# A nanobody against a bacterial DUF6883 protein, step by step

The surface this nanobody covers on its target, a bacterial DUF6883 domain-containing protein, combines helices, strands and adjoining loops. It mixes exposed aromatic and aliphatic side chains with several lysines.

Target sequence: MKIPNANKAVIDSEKLHNYILSPVHPVGRFKAAFFKKLGYSTNNWKVLEQDLRNQILSQNVNEVKLTRYGRKFIIKGFLRGPPKKTVQIVTVWAIIKGENIPRFITAYPGE

Starting nanobody (VHH): EVQLVESGGGLVQAGGSLRLSCVASGIDSVLKFFAWYRQPPGNERDWVATIFYREISYADSVKGRFTVSRDNAKNTLYLQMNSLEPEDTATYYCWDDADDIWGQGTLVTVSS

A model of the two together, with the target as the first chain:
């Protein structure tokens, strides 16, 4: 099953720039170090956005969980970064109750 | 559903110790990305500590006094707080990155 309305997904630029790729965020800096090895940084955060849309949202959903705010979708997939290095990542997306579009929540290394 | 429940808060004299617990339910069996935050009365929420897989980091204000640990078999995170100071008075929260959820909080009051 693919995530509904993948082509309309919202990926908050602040989440990517200030959390996922931020080397100074107290929690996110560990993710930033991981994504830097794939060629992503605050300088090219838009490339990560496009790669998430094109490579991750086209893959099958691994898990769907109900939350008090709606539905959470987990996509475990392979991401190829700018230097052509491919790794497995886990991404988390949500569709809020009363809405029908996915919103990016977080990403982290796969194992 | 996914839920975090903090416990172990209470009243303690300065110099004392407390251990907080955060029990996670409805998540996978491996606790990967979690953080402890605290909210002093009338103030914004402050970062305390982060667990990222096997890496742990602390805010400067708590280094050497606070220790984070986890028990994956019990889906539980711990915050061991030693040498408590009145400035440590706050409601303590655990936060889960993968679900972007907070626990209800547990109040710690450190009396002088």
């Amino acid at each position: 099953m693919k995530i509904p309305n993948a082509n309309k997904a919202v990926i908050d630029s602040e989440k990517l720039h200030n959390y996922i790729l931020s080397p100074v965020h107290p929690v996110g800096r560990f993710k930033a170090a991981f994504f830097k090895k794939l060629g992503y940084s605050t300088n090219n955060w838009k490339v990560l956005e496009q790669d998430l849309r094109n490579q991750i949202l086209s893959q099958n959903v691994n898990e769907v969980k109900l939350t008090r705010y709606g539905r959470k979708f987990i996509i475990k997939g392979f991401l190829r970064g700018p230097p052509k290095k491919t790794v497995q990542i886990v991404t988390v997306w949500a569709i809020i109750k009363g809405e029908n579009i996915p919103r990016f929540i977080t990403a982290y290394p796969g194992e | 559903e996914v839920q975090l429940v903090e416990s172990g808060g209470g009243l303690v004299q300065a110099g004392g110790s407390l251990r907080l617990s955060c029990v996670a339910s409805g998540i996978d069996s491996v606790l990967k990305f979690f953080a402890w935050y605290r909210q002093p009365p009338g103030n914004e929420r402050d970062w305390v500590a982060t667990i990222f897989y096997r890496e742990i980091s602390y805010a400067d204000s708590v280094k050497g006094r606070f220790t984070v640990s986890r028990d994956n078999a019990k889906n539980t995170l711990y915050l061991q707080m030693n040498s408590l100071e009145p400035e440590d008075t706050a409601t303590y929260y655990c936060w889960d990155d993968a679900d972007d959820i907070w626990g209800q909080g547990t109040l710690v009051t450190v009396s002088s």

Every structure and effect described here comes from prediction rather than measurement. Numbering is sequential along each chain, not by an antibody scheme. Each step alters the binder and is compared with the baseline, the best design so far.

## Step 1: p.Gly26Lys

Binder Gly26, in CDR1, makes a backbone hydrogen bond to target Lys65. Once p.Gly26Lys is made, the predicted interaction is preserved at about the baseline level. The lysine finds no steady partner, so that bond appears dispensable. The baseline stays.

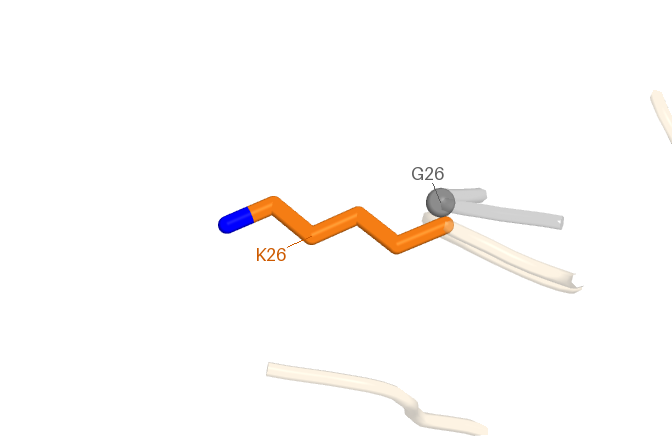
The p.Gly26Lys site, with the old residue gray and the new one orange; target residues, blue in the close-ups, are too distant to be drawn here. Only one of the repeated predictions is pictured each time, with dashes for its possible hydrogen bonds; some don't hold up in repeat predictions, and the text doesn't count them.

## Step 2: p.Ile27Phe

Binder Ile27, also in CDR1, only grazes target Lys65. Predicted affinity after p.Ile27Phe stands about level with the baseline. The ring makes no lasting target contact, which suggests a peripheral position, and it is not kept.

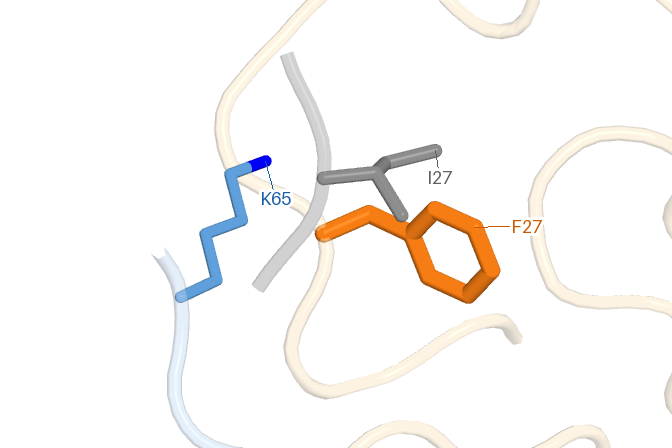
The p.Ile27Phe site with target Lys65.

## Step 3: p.Ser57His

In CDR2, Ser57 hydrogen-bonds to target Arg29 and rests against target Phe30. Applying p.Ser57His yields a binder predicted to be tighter. Histidine keeps the Phe30 contact but gives up the hydrogen bond. Its ring may suit an aromatic neighbor, though the contacts alone do not explain the gain. His57 enters the baseline.

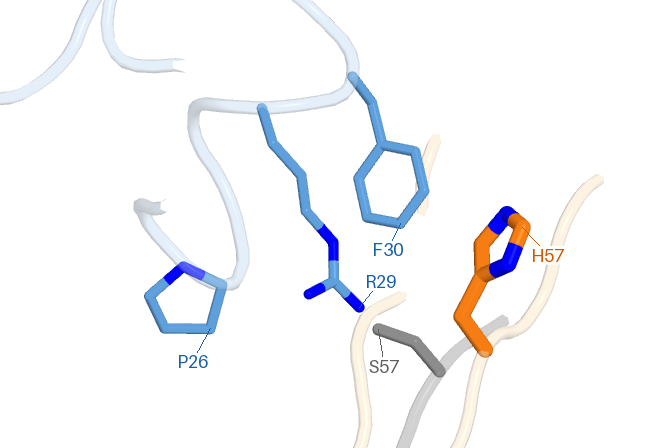
The p.Ser57His site with target Pro26, Arg29 and Phe30.

## Step 4: p.His57Phe/p.Ala98Thr

His57 lies against target Phe30, while Ala98 in CDR3 brushes target Lys72, Val92, Ile105 and Thr106. The predicted outcome for the pair is a loss of affinity. Phe57 still meets Phe30, Thr98 makes only glancing contacts, and binder Phe33 loses touch with target Lys31. Neither replacement can be blamed individually, and both are dropped.

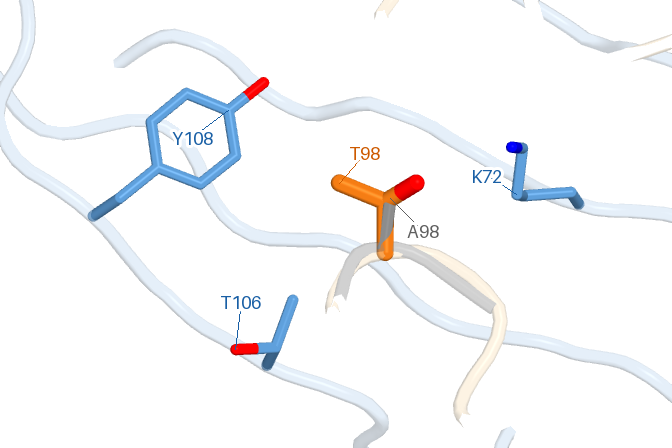
The p.Ala98Thr site with target Lys72, Thr106 and Tyr108.

## Step 5: p.Tyr53Arg

Tyr53 in CDR2 lies against target Pro109 and Glu111 and hydrogen-bonds to the Pro109 backbone. With p.Tyr53Arg in place, the modelled interaction is essentially unchanged. Arginine trades those contacts for a salt bridge to Glu111, apparently an even exchange. The baseline retains tyrosine.

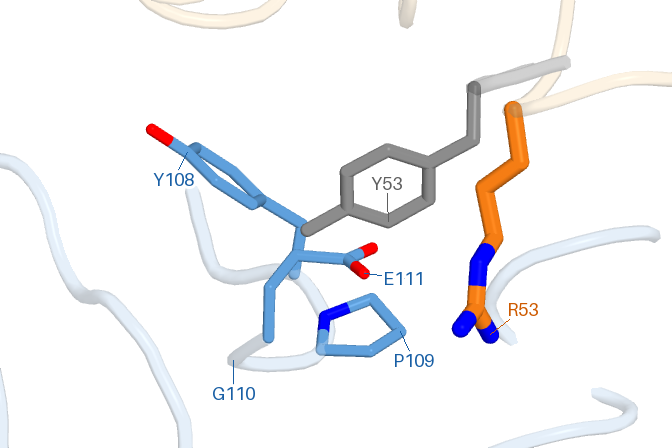
The p.Tyr53Arg site with target Tyr108, Pro109, Gly110 and Glu111.

## Step 6: p.Thr50Val/p.Phe52Tyr

Both CDR2 residues touch target Phe30, and Phe52 also reaches target Pro109. Computed affinity after the two replacements falls below the baseline. Val50 adds contact with target Val27, but Tyr52 loses Pro109. Either removing a hydroxyl at 50 or adding one at 52 could be responsible. Neither is kept.

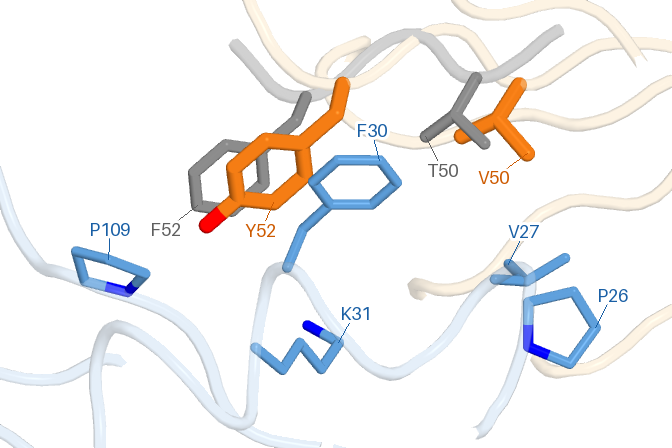
The p.Thr50Val/p.Phe52Tyr sites with target Pro26, Val27, Phe30, Lys31 and Pro109.

## Step 7: p.Asp100Tyr

Asp100 in CDR3 forms a salt bridge with target Lys15. Applying p.Asp100Tyr yields a looser binder in the prediction. Tyrosine settles against target Lys15, Tyr19 and Ile105, while binder Asp99 stops packing against target Lys72. The added surface probably cannot repay the lost charge pair, and aspartate stays.

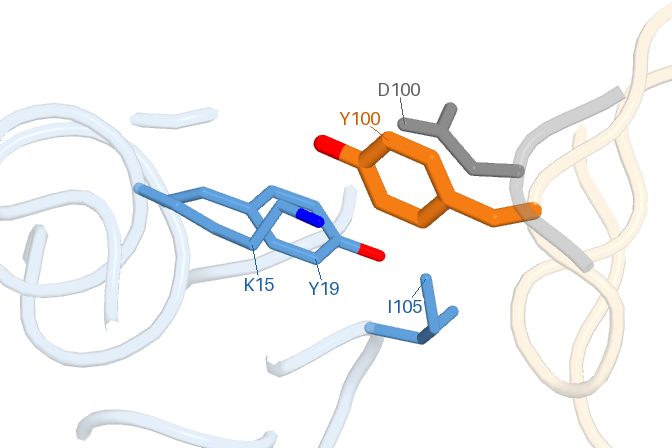
The p.Asp100Tyr site with target Lys15, Tyr19 and Ile105.

## Step 8: p.Phe34Met/p.Tyr53Arg

Phe34 in CDR1 has no steady target contact, and Tyr53 engages target Pro109 and Glu111. The predicted outcome is a gain of affinity. Arg53 now lies against Pro109 and hydrogen-bonds to the backbone of target Gly110. Binder Phe33 gains Pro109, and binder Phe52 takes over its contact with target Lys31.

Met34 makes no steady target contact either. Since Arg53 alone was neutral, methionine may help indirectly by repositioning its neighbors, but it is never tested alone. Both join the baseline.

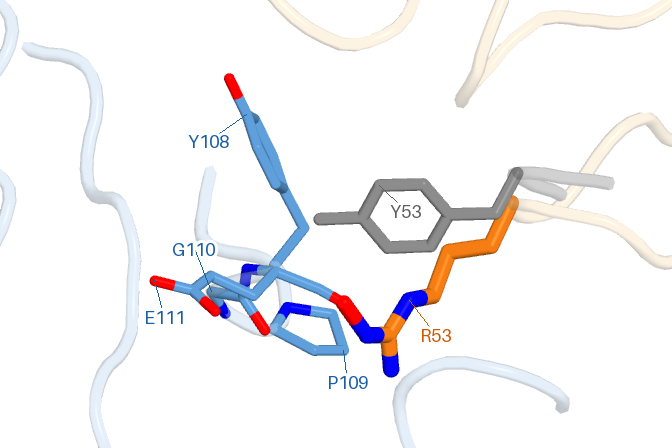
The p.Tyr53Arg site with target Tyr108, Pro109, Gly110 and Glu111.

## Step 9: p.Phe33Ser

Phe33 in CDR1 sits against target Tyr108 and Pro109. Once p.Phe33Ser is made, the predicted interaction is severely undermined. Serine merely grazes target Lys31, and binder Thr50 loses both its hydrogen bond to the target Pro26 backbone and its contact with target Val27. Removing the ring likely leaves a gap in the interface. The replacement is discarded.

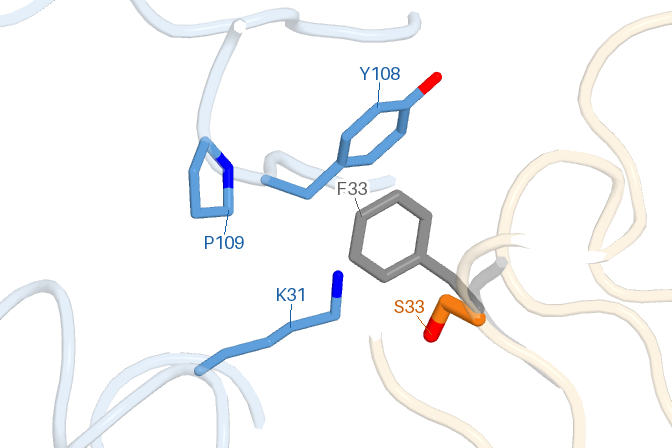
The p.Phe33Ser site with target Lys31, Tyr108 and Pro109.

## Step 10: p.Phe33Gln

The starting point is again Phe33 against target Tyr108 and Pro109. Expected affinity after p.Phe33Gln stands below the baseline, though less far than with serine. Glutamine reaches Tyr108 but not Pro109, so its length may recover some packing without matching a ring. Phenylalanine stays.

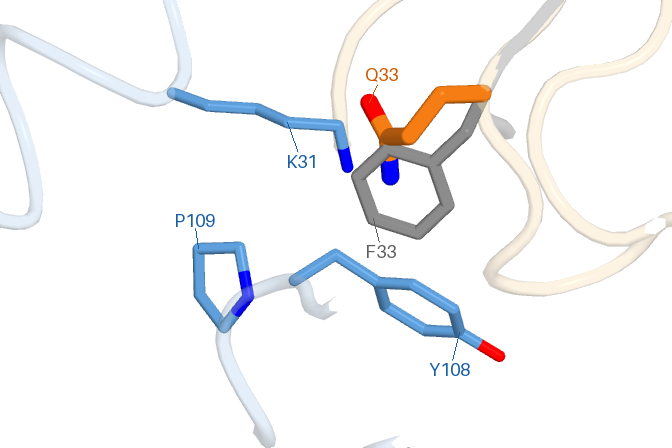
The p.Phe33Gln site with target Lys31, Tyr108 and Pro109.

## Step 11: p.Lys32Pro/p.Phe33Gln

Lys32 in CDR1 has no steady partner, while Phe33 covers target Tyr108 and Pro109. Together the replacements yield a binder modelled as looser. Pro32 meets Tyr108, and Gln33 turns to hydrogen-bond with target Lys31 and the target Val27 backbone. These polar contacts seem not to make up for the missing ring, and the pair is dropped.

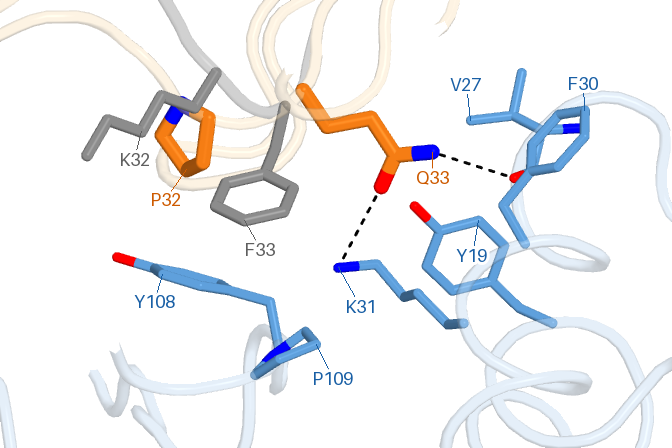
The p.Lys32Pro/p.Phe33Gln sites with target Tyr19, Val27, Phe30, Lys31, Tyr108 and Pro109.

## Step 12: p.Phe33Trp

Phe33 still rests on target Tyr108 and Pro109. For p.Phe33Trp, the predicted outcome is a gain of affinity. Tryptophan spans target Val27, Phe30, Lys31 and Tyr108, and binder Lys32 and Phe52 also come to lie against Tyr108. Thr50 loses the same contacts as in step 9, so that loss is evidently tolerable. The broader ring probably fills this largely nonpolar site better. Trp33 enters the baseline.

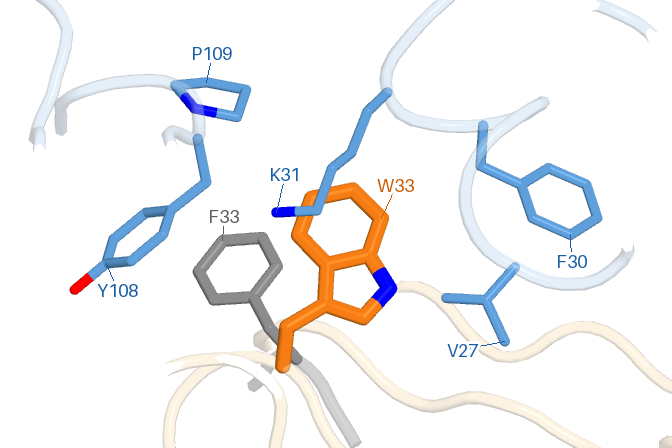
The p.Phe33Trp site with target Val27, Phe30, Lys31, Tyr108 and Pro109.

## Step 13: p.Trp33Leu/p.His57Gly

Trp33 contacts target Val27, Phe30, Lys31 and Tyr108, and His57 also touches Phe30. Once both are replaced, the computed interaction is greatly weakened. Leu33 retains only Val27 and Lys31, and Gly57 scarcely reaches the target. Other CDR2 residues pick up Phe30, apparently without compensating. The cost cannot be divided between the two lost rings, and both are restored.

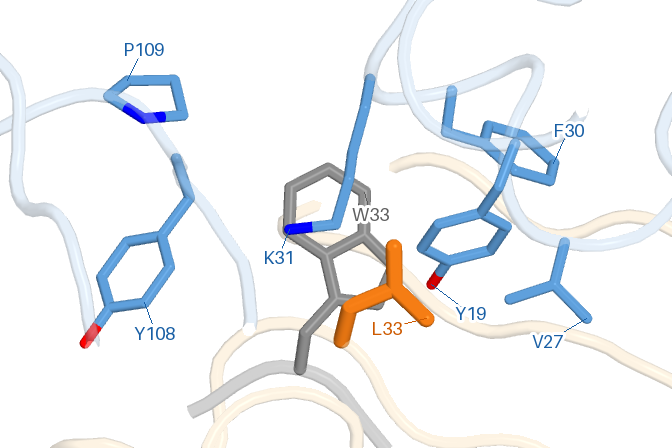
The p.Trp33Leu site with target Tyr19, Val27, Phe30, Lys31, Tyr108 and Pro109.

## Step 14: p.Phe52Tyr/p.Asp97Thr

Phe52 lies against target Tyr108 and Pro109. Asp97 in CDR3 hydrogen-bonds to target Tyr19 and Thr106 and forms a salt bridge with target Lys31. Predicted affinity after this pair stands below the baseline. The binder shifts: Tyr52 trades Tyr108 for target Phe30, and Thr97 touches target Val27 and makes a backbone hydrogen bond to Lys31. Losing the aspartate's network is a plausible cause, but Tyr52 also featured in step 6. Neither is kept.

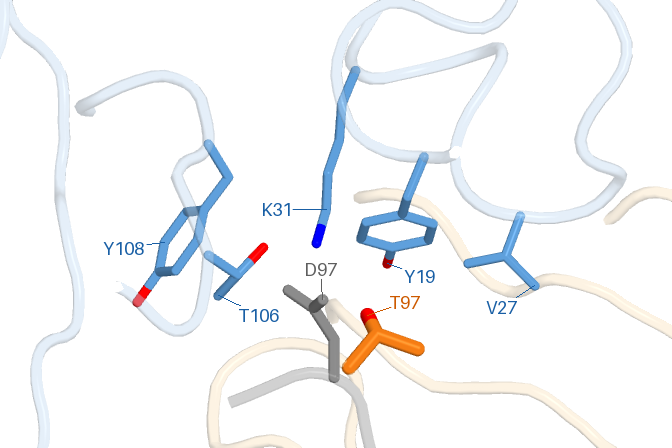
The p.Asp97Thr site with target Tyr19, Val27, Lys31, Thr106 and Tyr108.

## Step 15: p.Asp97Trp

Asp97 links target Tyr19, Lys31 and Thr106. Applying p.Asp97Trp yields a binder predicted to be far looser. The model cannot place it reliably, so no new contacts can be described. A bulky, uncharged ring presumably suits this polar site poorly. Aspartate stays.

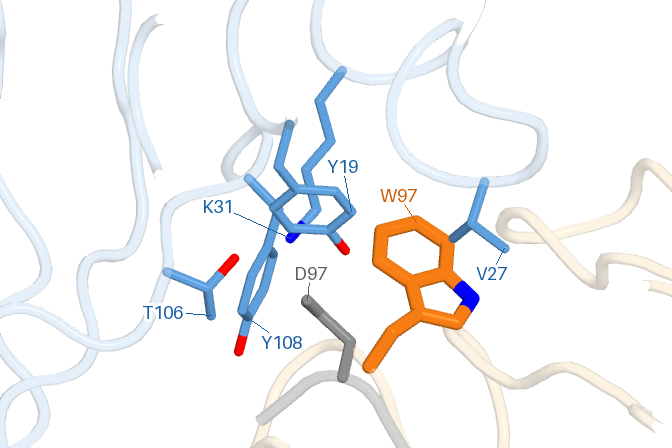
The p.Asp97Trp site with target Tyr19, Val27, Lys31, Thr106 and Tyr108.

## Step 16: p.Ser29Thr/p.Asp97Val

Ser29 in CDR1 brushes target Lys65, and Asp97 holds the same three partners. The predicted outcome is a large loss of affinity, again with no dependable binding arrangement. Valine supplies neither charge nor side-chain hydrogen bonds, making it the likelier cause, although Thr29 is not tested separately. Both are dropped.

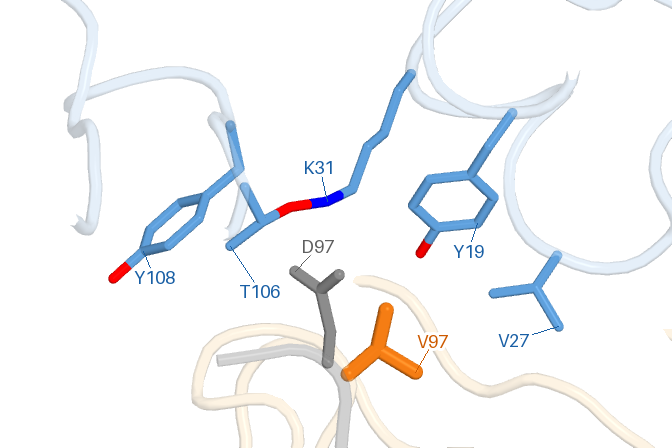
The p.Asp97Val site with target Tyr19, Val27, Lys31, Thr106 and Tyr108.

## Step 17: p.Ala98Tyr

Ala98 lightly touches target Lys72, Val92, Ile105 and Thr106. Once p.Ala98Tyr is made, the predicted interaction is undermined. Tyrosine presses against target Lys72, Ile74 and Val92, while binder Asp28 loses contact with target Lys65. The extra bulk may nudge the binder out of its preferred seating. Alanine stays.

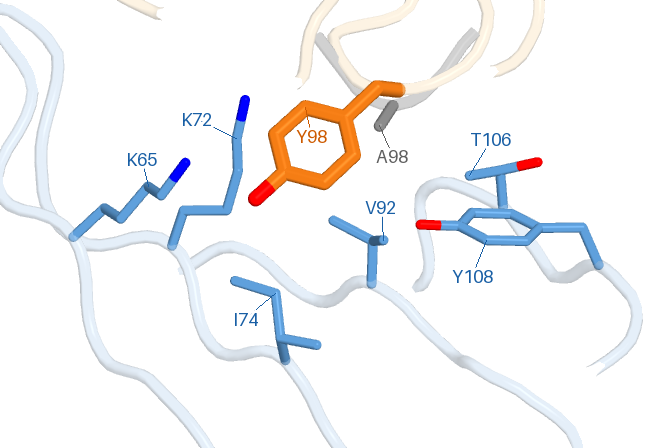
The p.Ala98Tyr site with target Lys65, Lys72, Ile74, Val92, Thr106 and Tyr108.

## The resulting design

The best design is the baseline from step 12, carrying p.Phe33Trp/p.Phe34Met/p.Tyr53Arg/p.Ser57His. Its interface is modelled with confidence, and its predicted binding is far better than that of the starting nanobody.

Final sequence: EVQLVESGGGLVQAGGSLRLSCVASGIDSVLKWMAWYRQPPGNERDWVATIFRREIHYADSVKGRFTVSRDNAKNTLYLQMNSLEPEDTATYYCWDDADDIWGQGTLVTVSS

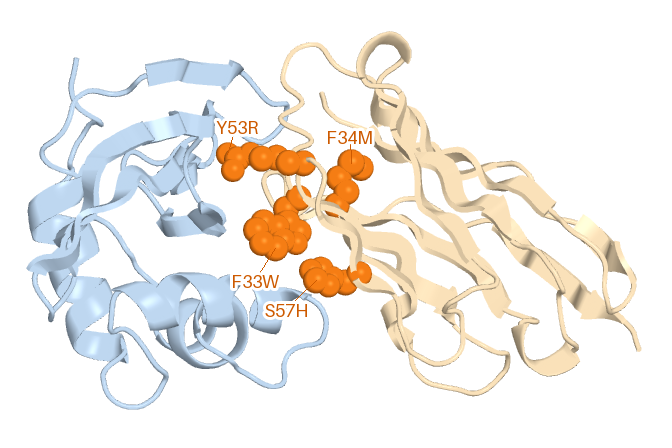
The whole final complex, with the target pale blue, the binder pale orange and side chains that differ from the start as orange spheres.

## What this target wants

The predictions favor a large aromatic at binder position 33, with tryptophan the best tried, covering target Val27, Phe30, Lys31 and Tyr108. Around it they favor Phe52 against target Tyr108 and Pro109, and His57 against target Phe30. Arg53, which reaches target Pro109 and Glu111, is favored together with Met34 but is neutral alone.

In CDR3, they favor acidic side chains facing the target's lysines. Asp97 appears central, pairing with target Lys31 and hydrogen-bonding to target Tyr19 and Thr106. Asp100 pairs with target Lys15, and Asp99, never varied, with target Lys72.

The predictions argue against small or polar side chains at binder position 33, uncharged ones at 97, and tyrosine at 98 or 100, even though it adds packing there. Tyrosine at 52 is suspect, but appears only in pairs. The replacements tried at 26 and 27 make little predicted difference.